The target was a toxin from Actinomycetota.

Target sequence: MGVVNDEPIILESAHRHGASEADMLHALRFATHHVSQSDDLVMFIGPDATGAPVEVGVVAWWGGELAVVHALRPARTKYLR

Starting minibinder: MMEEVFELAKEALEEGEVDFEEFEEKVEEIIEEGHSPEVEELLREFLEEAREYYEEGDADIAVVILAKGLRRAEELQ

A model of the two together, with the target as the first chain:
Amino acid sequence: MGVVNDEPIILESAHRHGASEADMLHALRFATHHVSQSDDLVMFIGPDATGAPVEVGVVAWWGGELAVVHALRPARTKYLR
Amino acid sequence: MMEEVFELAKEALEEGEVDFEEFEEKVEEIIEEGHSPEVEELLREFLEEAREYYEEGDADIAVVILAKGLRRAEELQ
């Protein structure tokens, strides 16, 4: 499984749709796949603790560290295919 | 000016106060300041893409796309 072992920076914008930090981190840790939305933005898809799919958008603009800018629970169907 | 707007976008994402239409206006102002045709075309493509995300409710992603466009445009200069 894809694993994000470094602790990402969770930006306040990531909470915009109501996903918790725990949902984001679980989905990143156990991500099943990812989709590049652009050269800089990668959307990781993985489960939260209940098994529900979560999409987590990540960039590396803060000194090369991964930063979560977007999260949505449940993940949109276009990412589940 | 491109670098300034990029840093403002990062601050907005950090603070969670994302105002896409404000950033859209700032990018349009950059275009009107007069740059190469290549820079203008690039920025307009990112404006269009970003607005599509914004209209789907993803202002966070929309601002990221504008910020990316500013970085790419600066690389062309």
């Amino acid at each position: 499984m894809g694993v994000v072992n470094d602790e990402p920076i969770i930006l306040e914008s990531a909470h915009r749709h109501g996903a918790s930090e725990a949902d984001m981190l679980h989905a990143l840790r156990f991500a099943t796949h990812h989709v590049s939305q652009s050269d800089d933005l990668v959307m990781f898809i993985g489960p939260d603790a209940t098994g529900a799919p979560v999409e987590v958008g990540v960039v590396a603009w803060w000194g090369g560290e991964l930063a979560v800018v977007h999260a949505l629970r449940p993940a949109r169907t276009k990412y589940l295919r | 000016m491109m670098e300034e707007v990029f840093e403002l976008a990062k601050e907005a994402l950090e603070e969670g106060e994302v105002d896409f239409e404000e950033f859209e206006e700032k990018v349009e102002e950059i275009i009107e300041e007069g740059h190469s045709p290549e820079v203008e075309e690039l920025l307009r493509e990112f404006l269009e893409e970003a607005r599509e995300y914004y209209e789907e409710g993803d202002a966070d992603i929309a601002v990221v796309i504008l910020a990316k466009g500013l970085r790419r445009a600066e690389e062309l200069q």

The structures here were computed rather than measured, so every effect on binding is a prediction too.

The first design was L13→F + Y53→L. In the binder's first helix, L13 made backbone hydrogen bonds to target S13 and rested against S13 and W62, while Y53, in helix 3, hydrogen-bonded to target Q37. The pair was predicted to weaken binding. F13 reached target W61, W62 and V69 but lost part of the hydrogen bonding to S13, and L53 only grazed Q37. The bulkier ring may have shifted the fit, though either mutation could have been responsible.

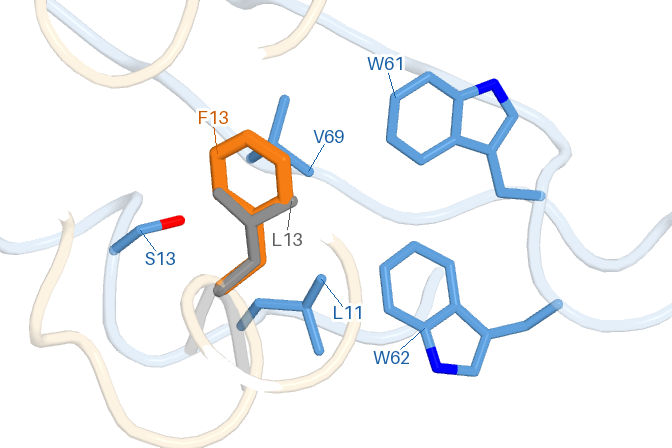
L13→F, with the old side chain in gray, the new one in orange and target residues, including S13, W61, W62 and V69, in blue. In every panel, a dashed line is a polar contact in that particular model; only those that persist from model to model count as bonds in the text.

G16→M + R72→K changed a loop glycine that skimmed target E12 and S13, and a helix 4 arginine that formed salt bridges with target D39 and D40. Predicted binding weakened. M16 found little to touch, and K72 kept only the D39 bridge. Arginine's broad charged tip may have been better at spanning neighboring acids.

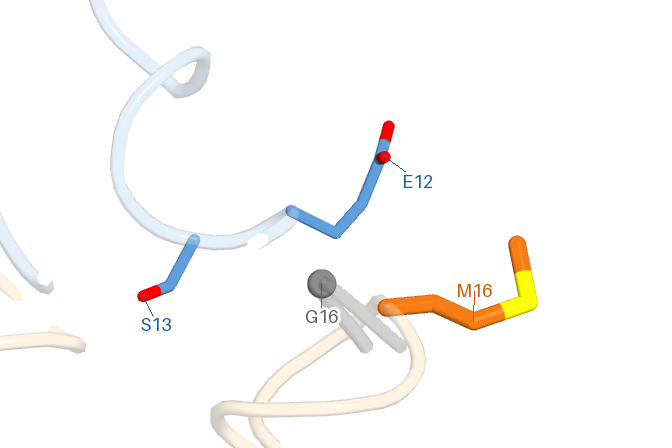
G16→M beside target E12 and S13.

Next came K10→R + E49→A. Binder K10, in helix 1, lay against target W61 and W62 and hydrogen-bonded to the W61 backbone, while E49, in helix 3, brushed target Q37. This design was also predicted to weaken binding. R10 still touched W61 but lost the hydrogen bond and W62, and A49 made no lasting contact. Lysine's slimmer end perhaps fitted the tryptophans better.

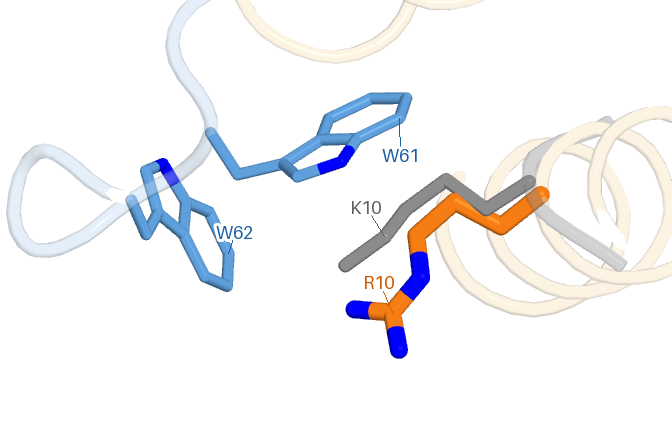
K10→R beside target W61 and W62.

Y53→H + V64→I replaced the tyrosine bonded to target Q37 and a helix 4 valine nestled against target L41, W61 and V69. Modelled binding was weaker than in the starting design, still the baseline. H53 lost the hydrogen bond, and I64 touched the same residues as valine, so its extra carbon found no new partner. The contacts did not reveal which mutation mattered.

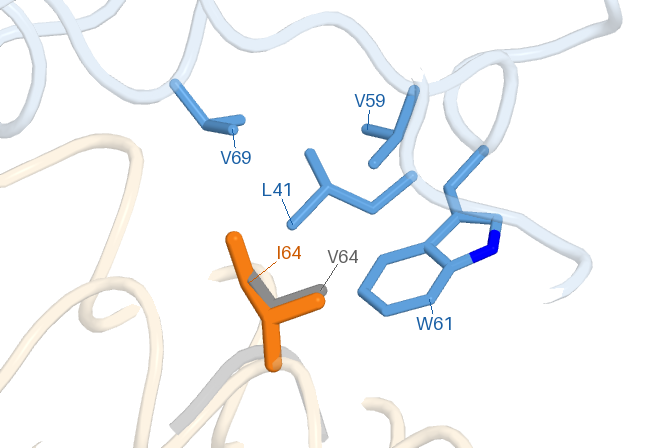
V64→I among target L41, V59, W61 and V69.

With K10→Y + Y53→T, the binder exchanged its lysine against target W61 and W62 and its tyrosine at target Q37. The prediction was weaker binding. Y10 met target L11 and W61 without the backbone bond, T53 fell out of contact, and binder positions 10, 13 and 14 all let go of target W62. Losing that ring was a plausible cost.

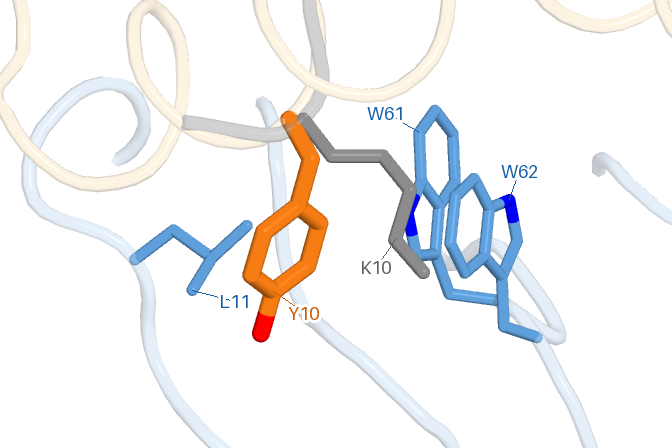
K10→Y with target L11, W61 and W62.

D58→R + A59→E altered the charges where a loop entered helix 4. D58 had a salt bridge with target R76, and A59 scarcely reached target R16. Predicted binding was about the same, so the baseline stayed. New salt bridges joined R58 to target E55 and E59 to target R16, but R58 also sat near the positive R76. Attraction and repulsion may have cancelled out.

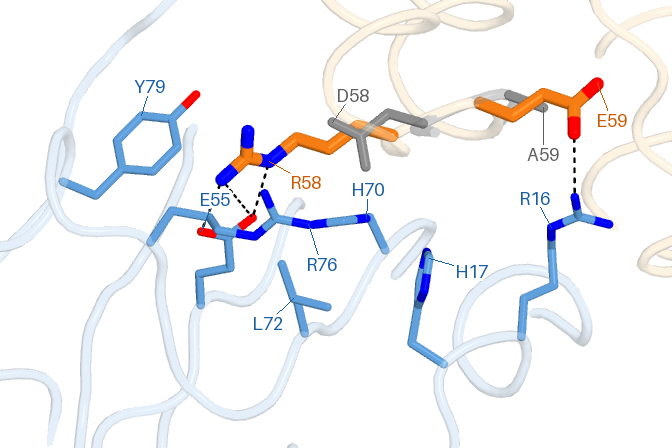
D58→R + A59→E near target R16, E55, H70 and R76.

Both mutations in V64→F + K68→H lay in helix 4, where V64 touched target L41, W61 and V69, and K68 lay along target S38, D40 and W61. Together they were predicted to strengthen binding greatly, and this design became the baseline. F64 pressed against target V59, W61 and W62, while H68 hydrogen-bonded to target D40. Helix 1 contacts changed too: binder F6 switched to W62, L13 and E14 gained W61, and K10 lost its backbone bond. An aromatic ring probably suited this tryptophan-rich patch, although the design did not separate the two mutations.

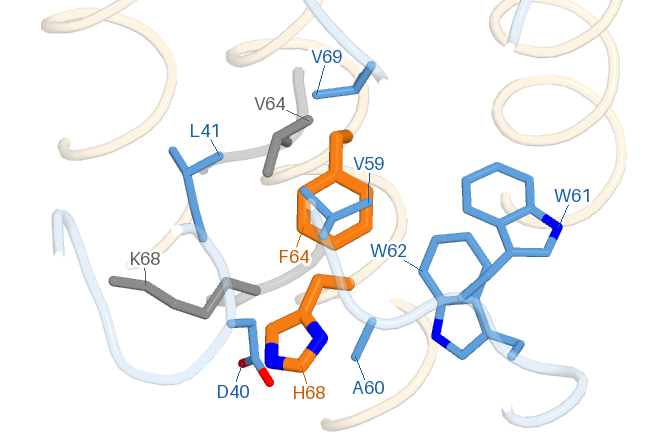
V64→F + K68→H with target D40, V59, W61 and W62.

On that baseline, K10→R + R71→Q changed the lysine still lying against target W61 and W62, and an arginine at the edge of W62 in the binder's helix 4. The mutations were predicted to weaken binding. R10 kept both tryptophans and Q71 added packing and a hydrogen bond to W62, so the contacts offered no clear explanation.

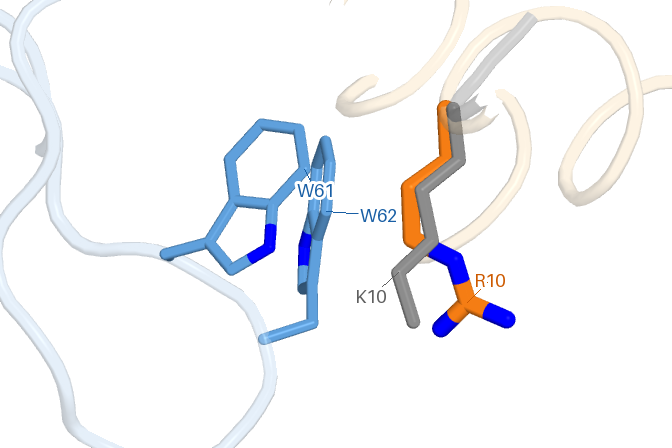
K10→R next to target W61 and W62.

E15→Y + A67→Y put tyrosines in place of a helix 1 glutamate that grazed target E12 and a helix 4 alanine that touched target W62. Binding weakened in the prediction. Y15 gained nothing, Y67 met target W61 instead of W62, and binder F64 lost W62 as well. A large side chain at 67 may have crowded the packing around F64.

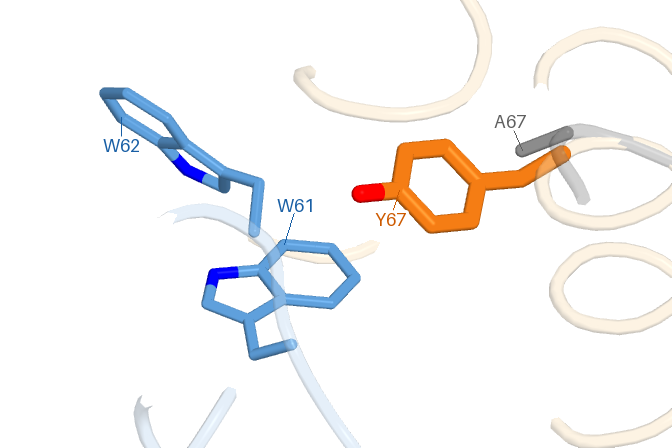
A67→Y beside target W61 and W62.

K10→W + L13→Q changed two helix 1 residues. K10 touched both target tryptophans, and L13 leaned on target W61 while its backbone paired with target E12 and S13. Predicted binding weakened sharply, and the binder could not be placed reliably, leaving no new contacts to interpret. Added bulk at 10 and polarity at 13 might each have disturbed the hydrophobic fit.

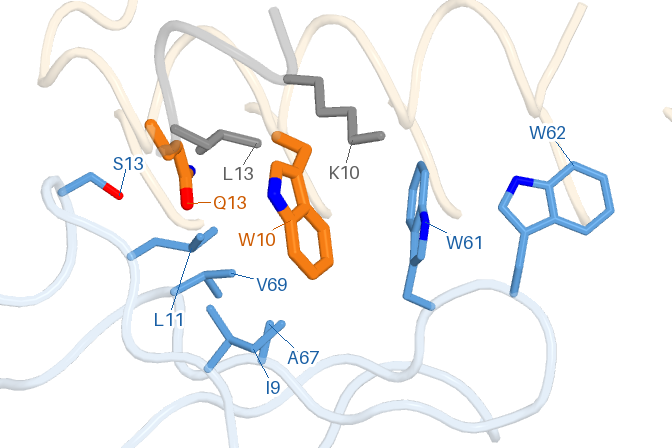
K10→W + L13→Q with target L11, S13, W61 and W62.

In Y53→H + D60→Y, the outgoing tyrosine by now rested on target L41, while D60, in helix 4, touched target V69 and hydrogen-bonded to target H70. This pair was predicted to weaken binding greatly, again without a dependable model of the complex. One possibility was that tyrosine was too large for the aspartate's polar site.

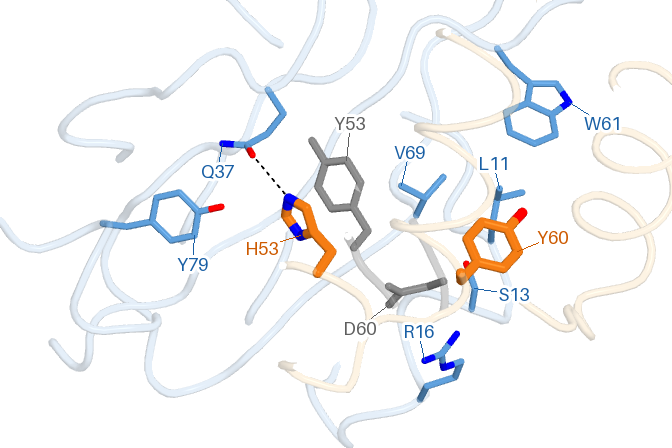
Y53→H + D60→Y with target R16, Q37, W61 and V69.

V18→L + F46→K changed a loop valine touching target R16 and a helix 3 phenylalanine that had no consistent partner on the target. The design was predicted to strengthen binding and became the new baseline. L18 made only glancing contact, but K46 formed a salt bridge with target D39, as did binder R72. Hydrogen bonds also returned from binder Y53 to target Q37 and from the binder's G57 backbone to target R16. Positive charge beside the acidic loop seemed the likelier benefit, though neither mutation was tried alone.

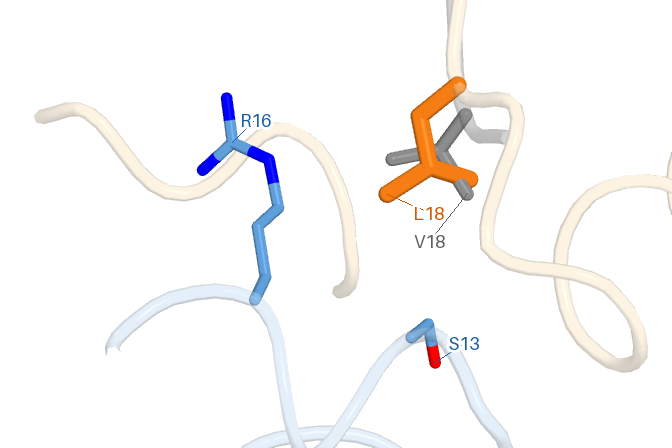
V18→L near target S13 and R16.

D60→E + A67→W enlarged the aspartate bonded to target H70 and the alanine against target W62. Computed binding weakened. E60 kept H70 and reached target R16 and H17, and W67 touched both tryptophans, but binder F64 lost them both. As with tyrosine, a big ring at 67 appeared to compete with F64, perhaps outweighing the added contacts.

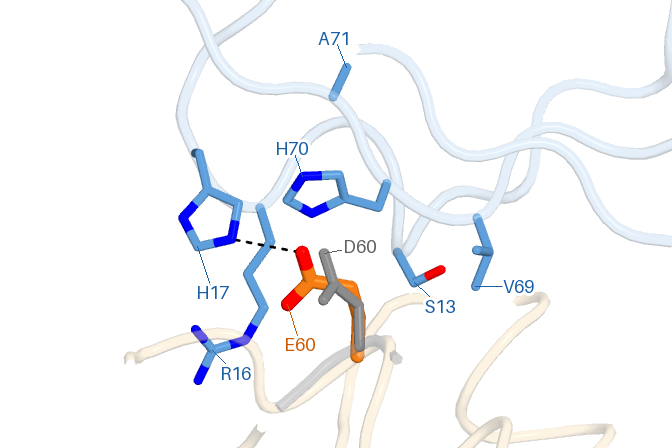
D60→E with target R16, H17 and H70.

V5→A + E52→R involved residues in helices 1 and 3 that made no sustained contact with the target. Predicted binding was essentially unchanged, and the baseline stood. Neither replacement engaged the target, which probably explained the indifference.

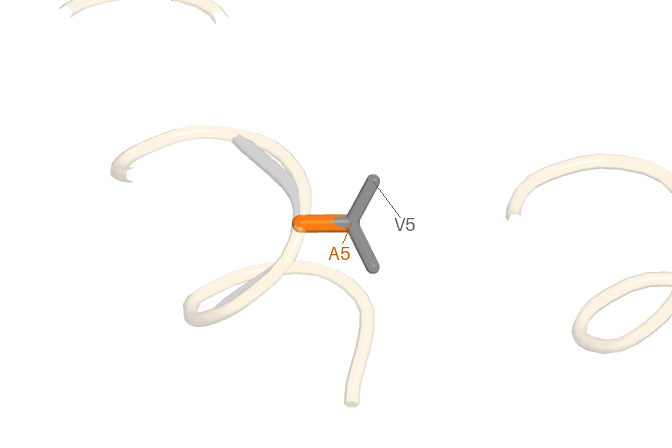
V5→A, with no target residue close enough to draw.

K46→H + F64→V swapped the lysine bridged to target D39 and the phenylalanine against target V59, W61 and W62. A large weakening of binding was predicted. H46 lost touch with the target, V64 went back to target L41, W61 and V69, and several helix 1 contacts reverted to their starting pattern. That suggested position 64 shaped the packing around the tryptophans, but the lost salt bridge could also have been costly.

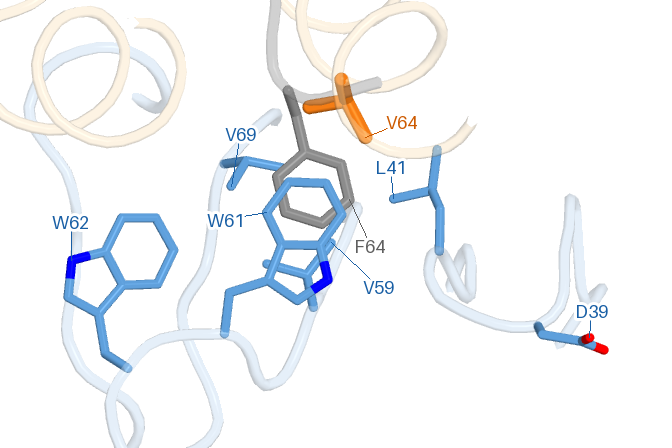
F64→V among target L41, V59, W61, W62 and V69.

F23→I + Y53→H paired a helix 2 residue outside the interface with the tyrosine hydrogen-bonded to target Q37. Modelled binding held about level, and neither mutation was kept. I23 stayed out of contact and H53 only brushed Q37, suggesting that the hydrogen bond was dispensable on this baseline.

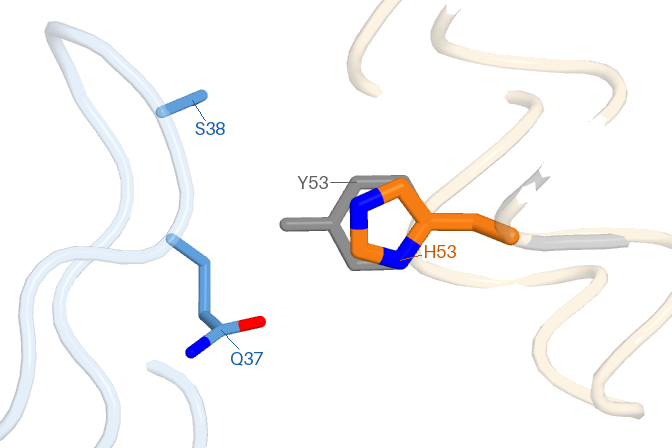
Y53→H near target Q37 and S38.

F20→Y + Y53→H again replaced the partner of target Q37, along with another helix 2 phenylalanine that lacked a stable target contact. The prediction showed little change in binding, leaving the baseline in place. Y20 did not engage the target and H53 again lost the bond, reinforcing the impression that it contributed little.

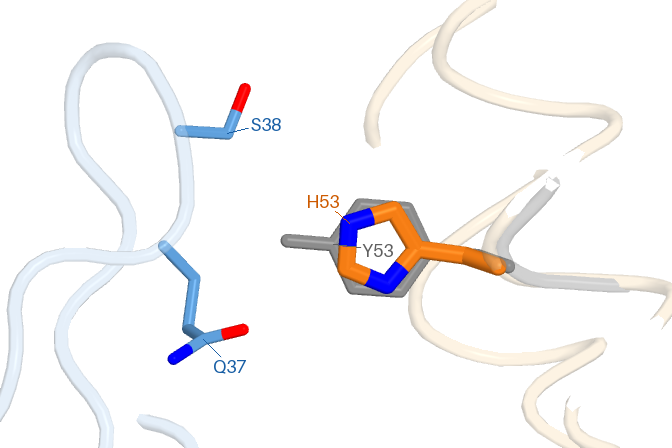
Y53→H alongside target Q37 and S38.

K46→H + D58→L replaced the binder's salt-bridge partners for target D39 and R76, respectively. The combination was predicted to weaken binding severely. H46 made no lasting contact, L58 touched R76 without a matching charge, and binder G57 lost its backbone bond to target R16. Both designs containing H46 fared much worse, whereas D58 had once been replaced at no net cost. That pointed toward K46 as important without isolating its effect.

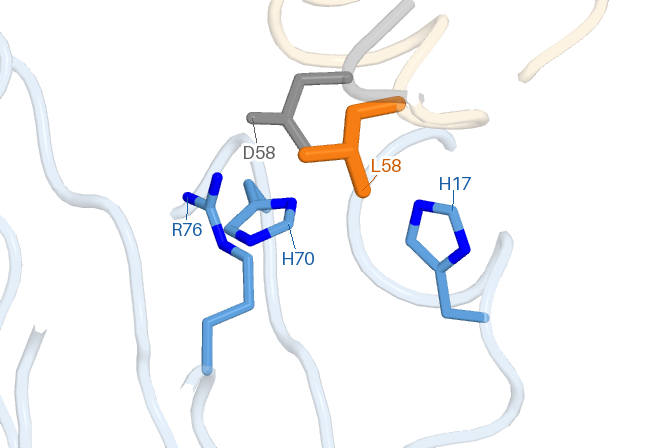
D58→L with target H17, H70 and R76.

The best design overall carried V18→L + F46→K + V64→F + K68→H and was predicted to bind far more strongly than the starting minibinder.

Final sequence: MMEEVFELAKEALEEGELDFEEFEEKVEEIIEEGHSPEVEELLREKLEEAREYYEEGDADIAVFILAHGLRRAEELQ

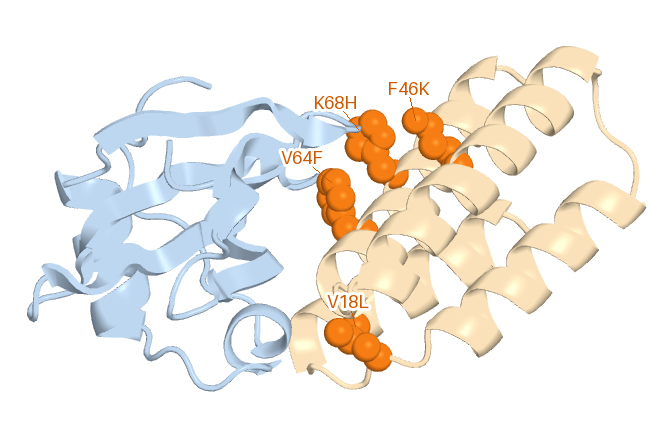
The final complex, with the target in pale blue, the binder in pale orange and side chains that differ from the start as orange spheres.

Taken together, the predictions favored a close hydrophobic fit around target W61 and W62. On the binder, that meant an aromatic F64, a small A67, and F6, K10 and L13 alongside, with the backbone of L13 and E14 bonded to target S13 and E12. They also favored positive and hydrogen-bonding side chains at the target's acidic loop, where binder K46, H68 and R72 all ended up engaging D39. A short acidic D60 met target H70, and binder D58 paired with target R76.

The predictions argued against large rings at binder position 67, a return to valine at 64 and histidine at 46. Every design that replaced K10, L13 or D60 also lost ground, although mutations always came in pairs, so individual blame remained an inference. Binder positions 5, 20, 23 and 52 appeared tolerant of the substitutions tried, as did 53 once F64 and K46 were in place.